A histidine on an exposed strand marks this site on a PPC domain-containing protein from Veillonella. Around it lie tyrosines, valines and charged side chains, which a 71-residue minibinder meets mainly with its second and third helices. All structures and outcomes here are computed predictions, not measurements.

Target sequence: MQYKRLSNTHIAFRLNPGEELVSSIETIARKEGVTSAMIQGLGATNDIVLETYHADEKKYYHHRLTGDFEITSITGTIDQLNDDYYAHLHITIADQEGNSHGGHLTSAVISVTAEMILTLLPEDIHRGYDKEADLNLWQLDK

Starting binder: MSRREELEAFIRRLVDELDIPKIPSKVLWRKLYWAVFEYAERKGMSAGEVQRVEQSAMYLFQEELEARRRQ

Folding the sequences together gives this model.
């Protein structure tokens, strides 16, 4: 992987084939001391795990897809859970037949490239456990 | 042992069992995903905890792979 700090508020990074998207974002964020950011990007993957939340069951269902996919959108945030790094990532991919798939991103192995920008935010956002959702949600009153 | 230390030990053991230089990258990440999912199910975690553990496991695995490549 390679990255460049473009300014005090922007980091660009690119992943190589065989690198995993979620772990690479955390690696770069920790190396650069990023504690609050937005993420935008695109690329290509050949092995991806997506999640969809089933609120009635309070469970994520995982969907694994293999093949040649365009990553048409990576969107996410970096924030804090228990005073430590947390990222929330969603993704949309397109297959060779014109179908789109998307959801919460669990993992994606890069097939060609992934190109992303981190936009650093001036304050940290903190998450806390929400019992009704059974998820760690933003607590914006803190 | 803390939850983080337990996860680190689990990841290190998993990496020890793999023949990393001979396994394609997609196969490595697939094996990690299944092992972490099973680990989280065994611990009876909430949905938020599962996501946190999965994300942490991805990072810890990457760090362990990088450490072994430098050796």
């Amino acid at each position: 992987m390679q990255y460049k700090r473009l300014s005090n508020t922007h980091i660009a990074f690119r992943l190589n084939p065989g690198e995993e998207l979620v772990s690479s974002i955390e690696t770069i964020a920790r190396k650069e001391g990023v504690t609050s950011a937005m993420i935008q990007g695109l690329g290509a993957t050949n092995d991806i795990v997506l999640e969809t939340y089933h609120a009635d069951e309070k469970k994520y269902y995982h969907h694994r897809l293999t093949g040649d996919f365009e990553i048409t959108s990576i969107t996410g945030t970096i924030d804090q859970l228990n005073d430590d790094y947390y990222a929330h990532l969603h993704i949309t991919i397109a297959d060779q037949e014109g179908n789109s798939h998307g959801g919460h991103l669990t993992s994606a192995v890069i097939s060609v490239t992934a190109e992303m920008i981190l936009t650093l935010l001036p304050e940290d956002i903190h998450r806390g456990y929400d019992k009704e959702a059974d998820l760690n949600l933003w607590q914006l009153d803190k | 042992m803390s939850r983080r230390e337990e996860l680190e030990a689990f990841i290190r053991r998993l990496v020890d069992e793999l023949d990393i230089p001979k396994i394609p990258s997609k196969v490595l990440w697939r094996k990690l995903y299944w092992a972490v999912f099973e680990y989280a199910e065994r611990k009876g975690m909430s949905a938020g905890e599962v996501q946190r553990v999965e994300q942490s496991a991805m990072y810890l695995f990457q760090e362990e792979l990088e450490a072994r490549r430098r050796q």

On binder helix 2, W29 lies against target E20 and V109, while Y33 and F37 cover that histidine, H62. Helix 3 stretches from target Y60 and D134, past Y86, to the target helix bearing S23 and T27. Each trial mutates the baseline, the best binder so far.

Problem: What does A47N do at the start of helix 3?

Solution: It ranks higher and joins the baseline. Asparagine keeps alanine's contacts with target Y60 and D134, adding packing against D134 and a hydrogen bond to the K58 backbone. The longer reach plausibly outweighs losing contact with target Y53 and two hydrogen bonds from binder Q51.

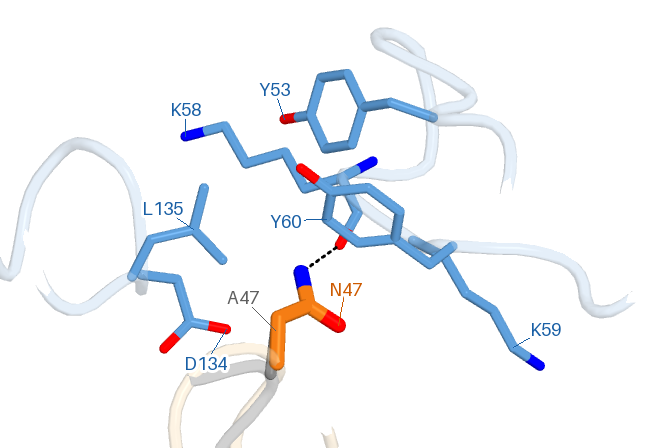
A47N beside target K58, Y60 and D134, with the old side chain gray, the new one orange and target residues blue. Each close-up shows one of several predicted models, with close polar atoms joined by dashes; the description keeps to bonds found in a majority of the models.

Problem: How do R4H in helix 1, Y33N in helix 2 and S46Q in a loop fare together?

Solution: They rank far lower and are dropped. The variant cannot be placed reliably, so its contacts are unknown. Previously Y33 covered target V49, H62 and T106, and R4 paired with target D84. Removing the ring is a plausible cause, though no mutation is isolated.

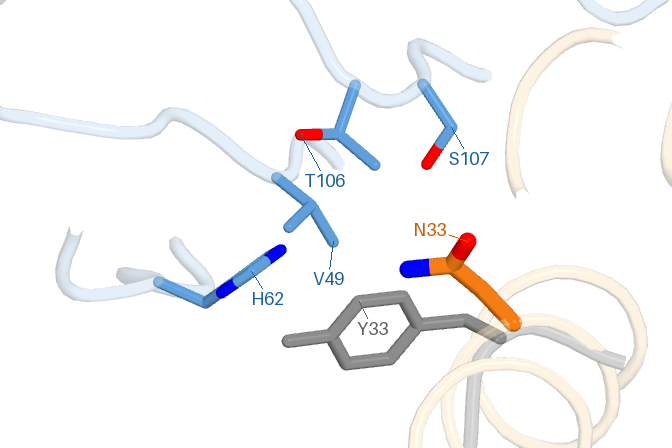
Y33N, laid onto the earlier design's pose, near target V49, H62 and T106.

Problem: Does exchanging one positive residue for another, R52K in helix 3, matter?

Solution: The predicted effect is positive, and K52 is kept. Like arginine, lysine rests against target L81 and Y86 and hydrogen-bonds to the Y85 backbone, but here it lacks the salt bridge to D84. These contacts do not explain the gain.

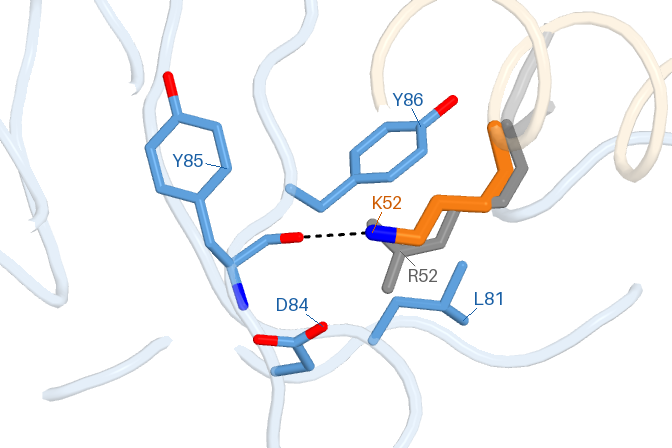
R52K among target L81, D84, Y85 and Y86.

Problem: What about the opposite exchange, K26R, in helix 2?

Solution: It is predicted to be neutral, so the baseline stands. Lysine merely touches target D47, whereas arginine forms a salt bridge with it and reaches N46 and V109. It also approaches target R64, whose like charge may cancel the benefit.

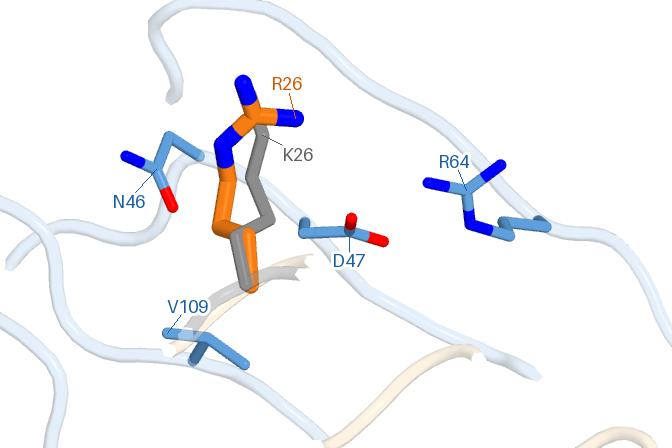
K26R near target N46, D47, R64 and V109.

Problem: What follows from Q62L, late in helix 3?

Solution: It is expected to reduce affinity and is discarded. Both side chains touch target S23, but leucine cannot hydrogen-bond and may suit this hydroxyl-rich patch poorly. Elsewhere, binder S25 loses its bond to the target G18 backbone.

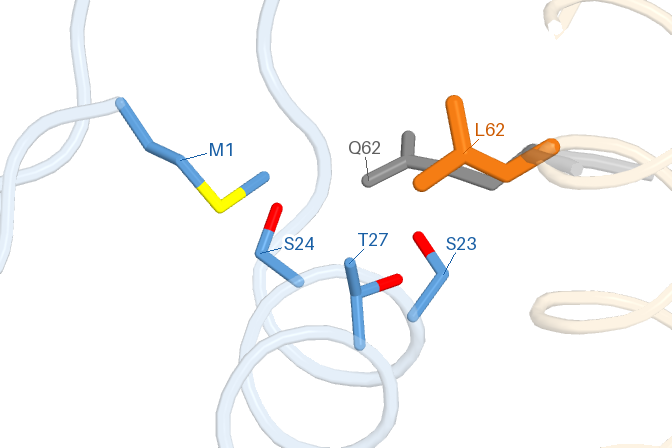
Q62L beside target S23, S24 and T27.

Problem: How does a charge reversal next door, E63K, compare?

Solution: It ranks about the same and is not retained. Glutamate only grazes target T27, and lysine finds no lasting partner, suggesting that charge matters little at this fringe.

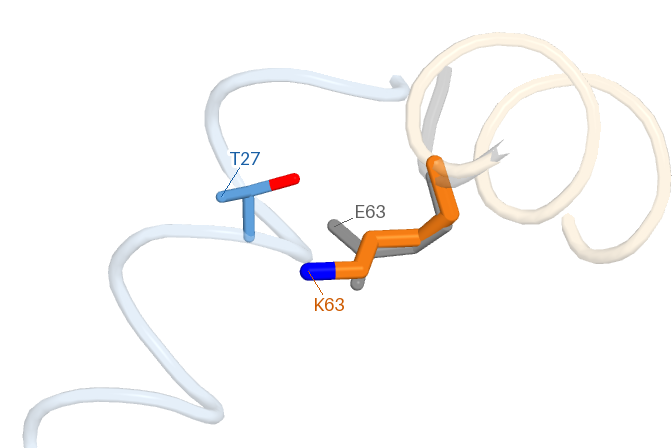
E63K near target T27.

Problem: What happens when W29Y, S46N and K52Y arrive together?

Solution: They come out far behind in the prediction, leaving the baseline unchanged. Y29 preserves the contacts with target E20 and V109, and binder N46 settles against target Y129. Y52 hydrogen-bonds to target D84 but gives up Y86 and the Y85 backbone, while binder N47 leaves target Y60. Helix 3 may be seated less well, but the blame cannot be assigned to one mutation.

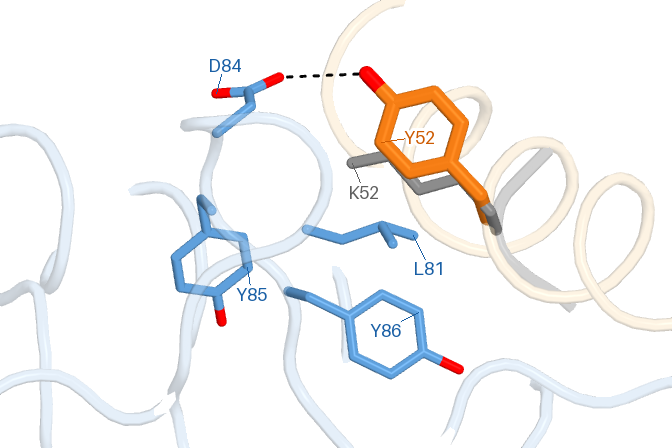
K52Y among target L81, D84, Y85 and Y86.

Problem: Suppose K26R is joined by V50S and Q62K in helix 3?

Solution: The trio ranks higher, and all three carry forward. R26 again pairs with target D47, while position 50 makes no stable contact before or after. K62 keeps target S23, adds S24 and hydrogen-bonds to T27. Since K26R alone is neutral, these polar contacts are an attractive explanation, though V50S or the combination could be responsible.

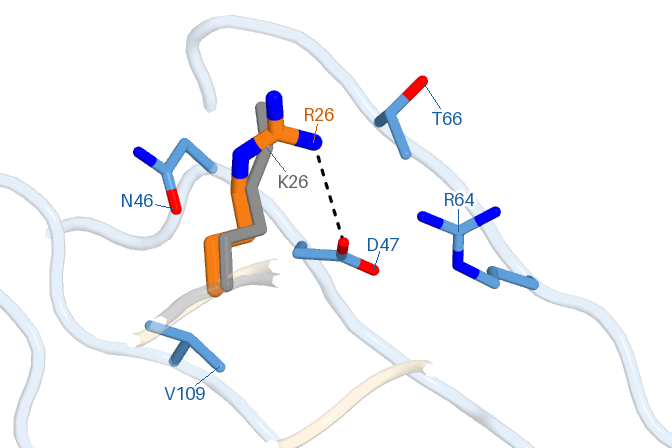
K26R with target N46, D47, R64 and V109.

Problem: How does the interface respond to K52W?

Solution: The predicted effect is neutral, and lysine stays. Tryptophan still lies against target L81 and Y86, but loses the Y85 backbone bond and the D84 salt bridge that lysine makes in this baseline. New contacts elsewhere, including binder R4 pairing with target D84, may compensate.

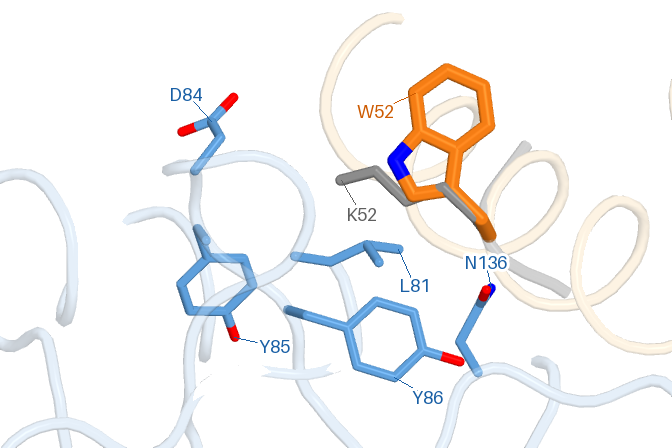
K52W among target L81, D84, Y85 and Y86.

Problem: What does S25N do early in helix 2?

Solution: It comes out level in the prediction and is set aside. Serine and asparagine both touch target G18 and hydrogen-bond to its backbone, apparently doing the same job.

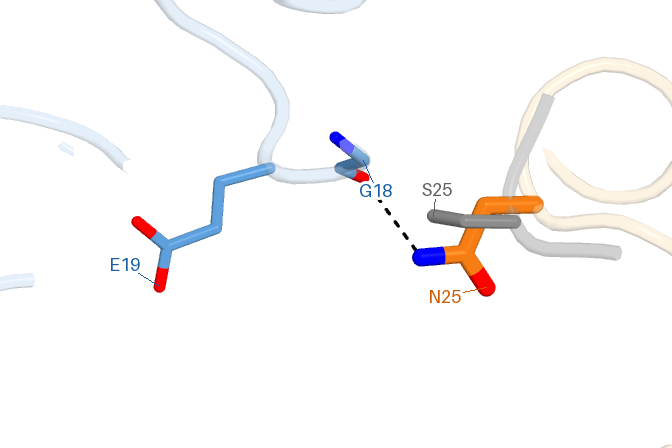
S25N beside target G18 and E19.

Problem: Where does the combination of Y33F, E54R and Y59E rank?

Solution: Far lower, so none is kept. F33 retains tyrosine's packing, and R54 turns repulsion from target E51 into a salt bridge. E59, however, replaces a ring spanning target E26, T27 and R30 with a negative charge beside E26. That mismatch may dominate despite a new hydrogen bond to T27, although the three effects are not separated.

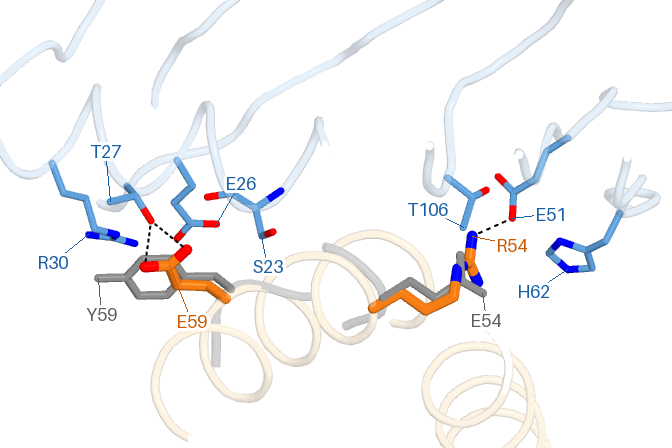
Y59E and E54R with target E26, T27, R30, E51 and H62.

Problem: And if S25N is paired with E54K in helix 3?

Solution: The pair is predicted to be beneficial and enters the baseline. N25 holds target G18 as serine did. K54 gives up glutamate's contacts with target H62 and T106 but forms a salt bridge with E51. Because S25N alone is neutral, replacing repulsion with attraction probably supplies the gain.

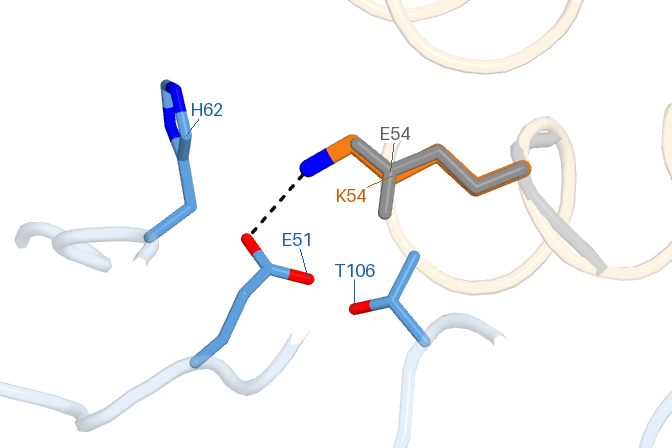
E54K near target E51, H62 and T106.

Problem: Does ring size matter in W29F, on helix 2?

Solution: The ranking hardly moves, and tryptophan remains. Phenylalanine reaches the same target residues, E20 and V109, so one aromatic ring seems sufficient.

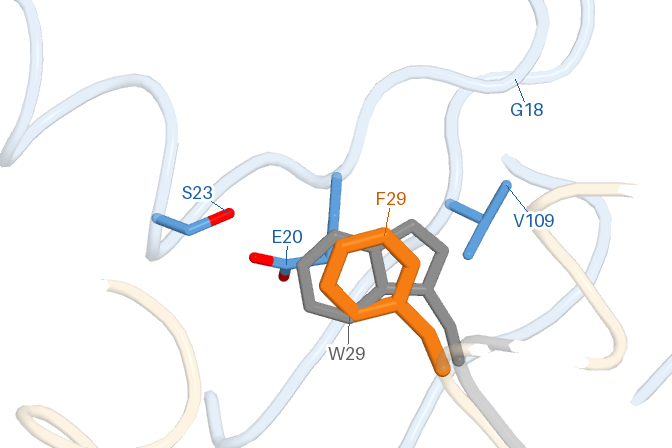
W29F against target E20 and V109.

Problem: What comes of I20P in a loop, W34D in helix 2 and N47H?

Solution: Together they are predicted to be neutral and are not adopted. Position 20 stays off the interface. W34 only brushed target H62, whereas D34 forms a salt bridge with target R64. H47 keeps packing against target Y60 and D134 but loses asparagine's side-chain hydrogen bonds. Gains and losses may balance.

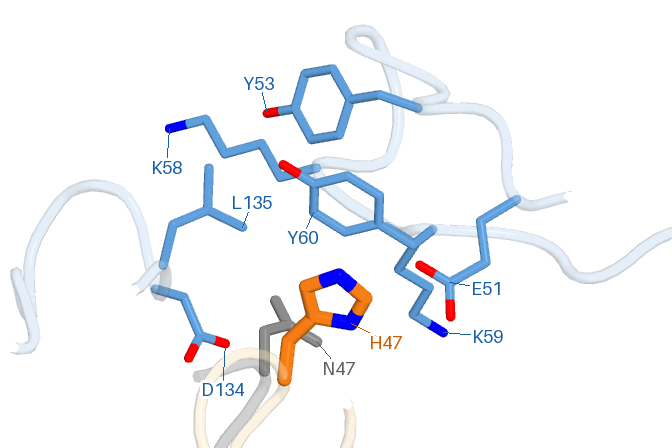
N47H beside target K58, Y60 and D134.

Problem: How do W29L and Y59W perform as a pair?

Solution: They are expected to reduce affinity sharply and are rejected. L29 touches target E20 but no longer V109. W59 retains tyrosine's contacts with target E26, T27 and R30 and adds a hydrogen bond to T27. Losing the ring at 29 is the more visible defect, but extra bulk at 59 could also cost.

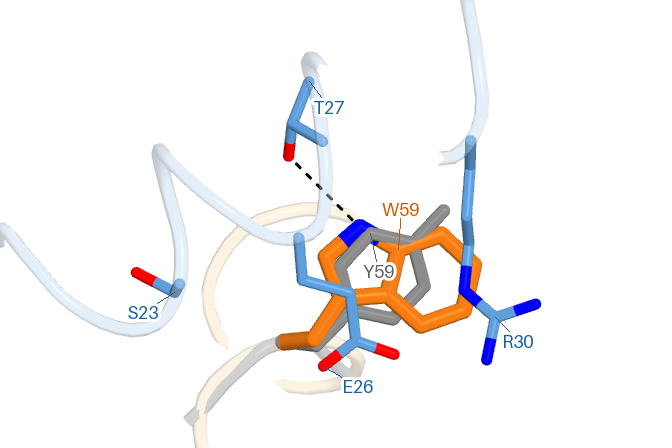
Y59W against target E26, T27 and R30.

Problem: What about W29Y with N47Q?

Solution: This pair ties with the baseline, which stays. Y29 keeps target E20 and V109. Q47 still lies against target D134, adds Y53 and K59, and bonds to the backbone of Y60 instead of K58. The tie suggests that W29Y alone does not account for the earlier fall with S46N and K52Y.

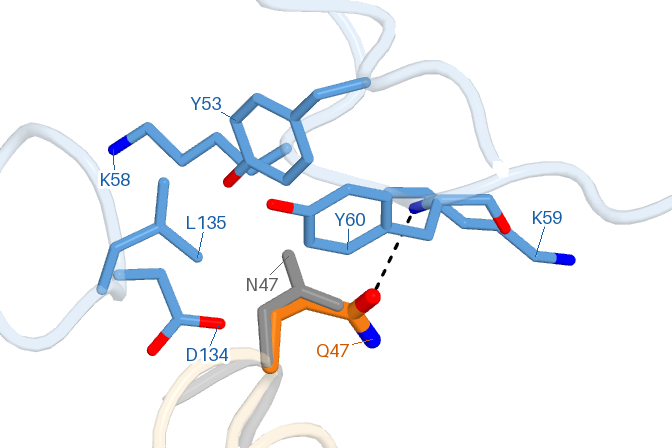
N47Q among target Y53, K59, Y60 and D134.

Problem: What is the effect of M58A, midway along helix 3?

Solution: It comes out ahead in the prediction and is kept. Methionine rested against target E20 and S107, while alanine scarcely reaches E20 and S23. Meanwhile binder F37 gains target V49, and binder Q55 shifts its packing from target A87 to Y86. Removing bulk may let the neighbours settle more closely.

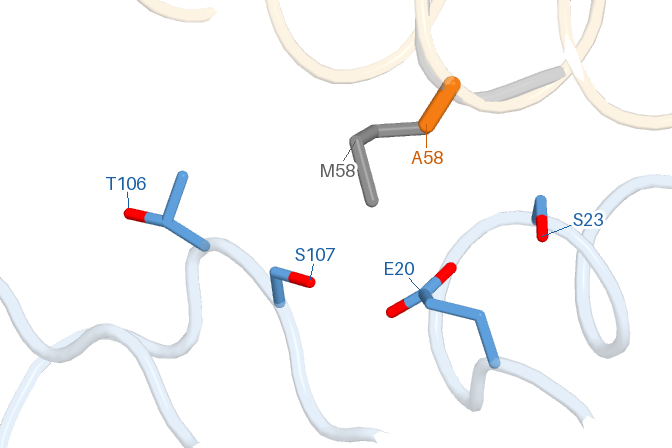
M58A near target E20, S23 and S107.

Problem: What does reversing a charge on binder helix 2 with R30E do?

Solution: It is predicted to be neutral, and the baseline holds. Both side chains lie against target R64, and glutamate converts repulsion into a salt bridge. The contacts do not explain why this brings no gain.

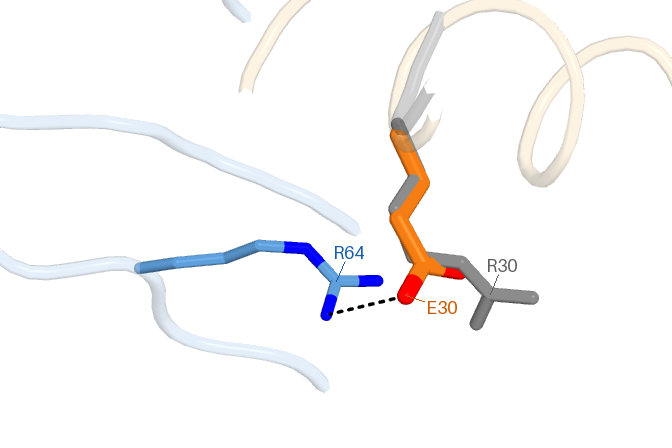
Binder R30E beside target R64.

The best design carries S25N, K26R, A47N, V50S, R52K, E54K, M58A and Q62K. It ranks far higher than the start, with a confidently modelled interface.

Final binder: MSRREELEAFIRRLVDELDIPKIPNRVLWRKLYWAVFEYAERKGMSNGESQKVKQSAAYLFKEELEARRRQ

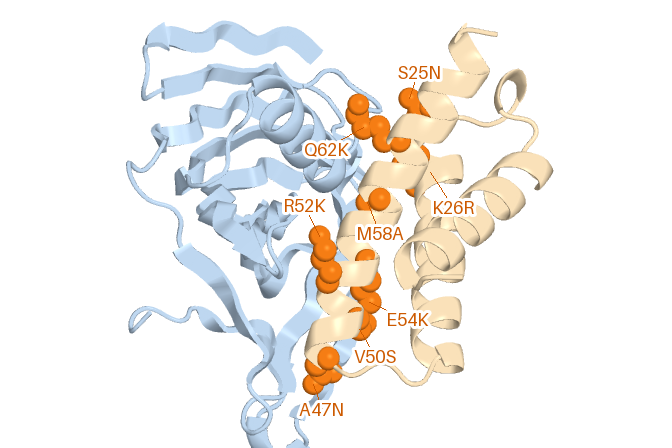
The final complex, with the target pale blue, the binder pale orange and side chains that differ from the start as orange spheres.

What, then, does this target want? On helix 2, the predictions favor aromatic rings: position 29 over target E20 and V109, where tryptophan, phenylalanine and tyrosine all appear to serve, and positions 33 and 37 around target V49 and H62. Serine or asparagine at 25 satisfies the target G18 backbone.

On helix 3, they favor a polar residue at 47 long enough to pack against target D134, lysine over arginine at 52 beside target L81 and Y86, and lysine at 54 opposite target E51. Position 58 does better small, while the best design keeps tyrosine at 59 and a long polar side chain at 62 against the target helix.

The predictions disfavor leucine at 62. They also caution against non-aromatic residues at 29 or 33, tyrosine at 52, and glutamate or tryptophan at 59, though each appears only alongside other mutations. An added salt bridge is no guarantee either: those to target D47 and R64 bring no predicted gain on their own.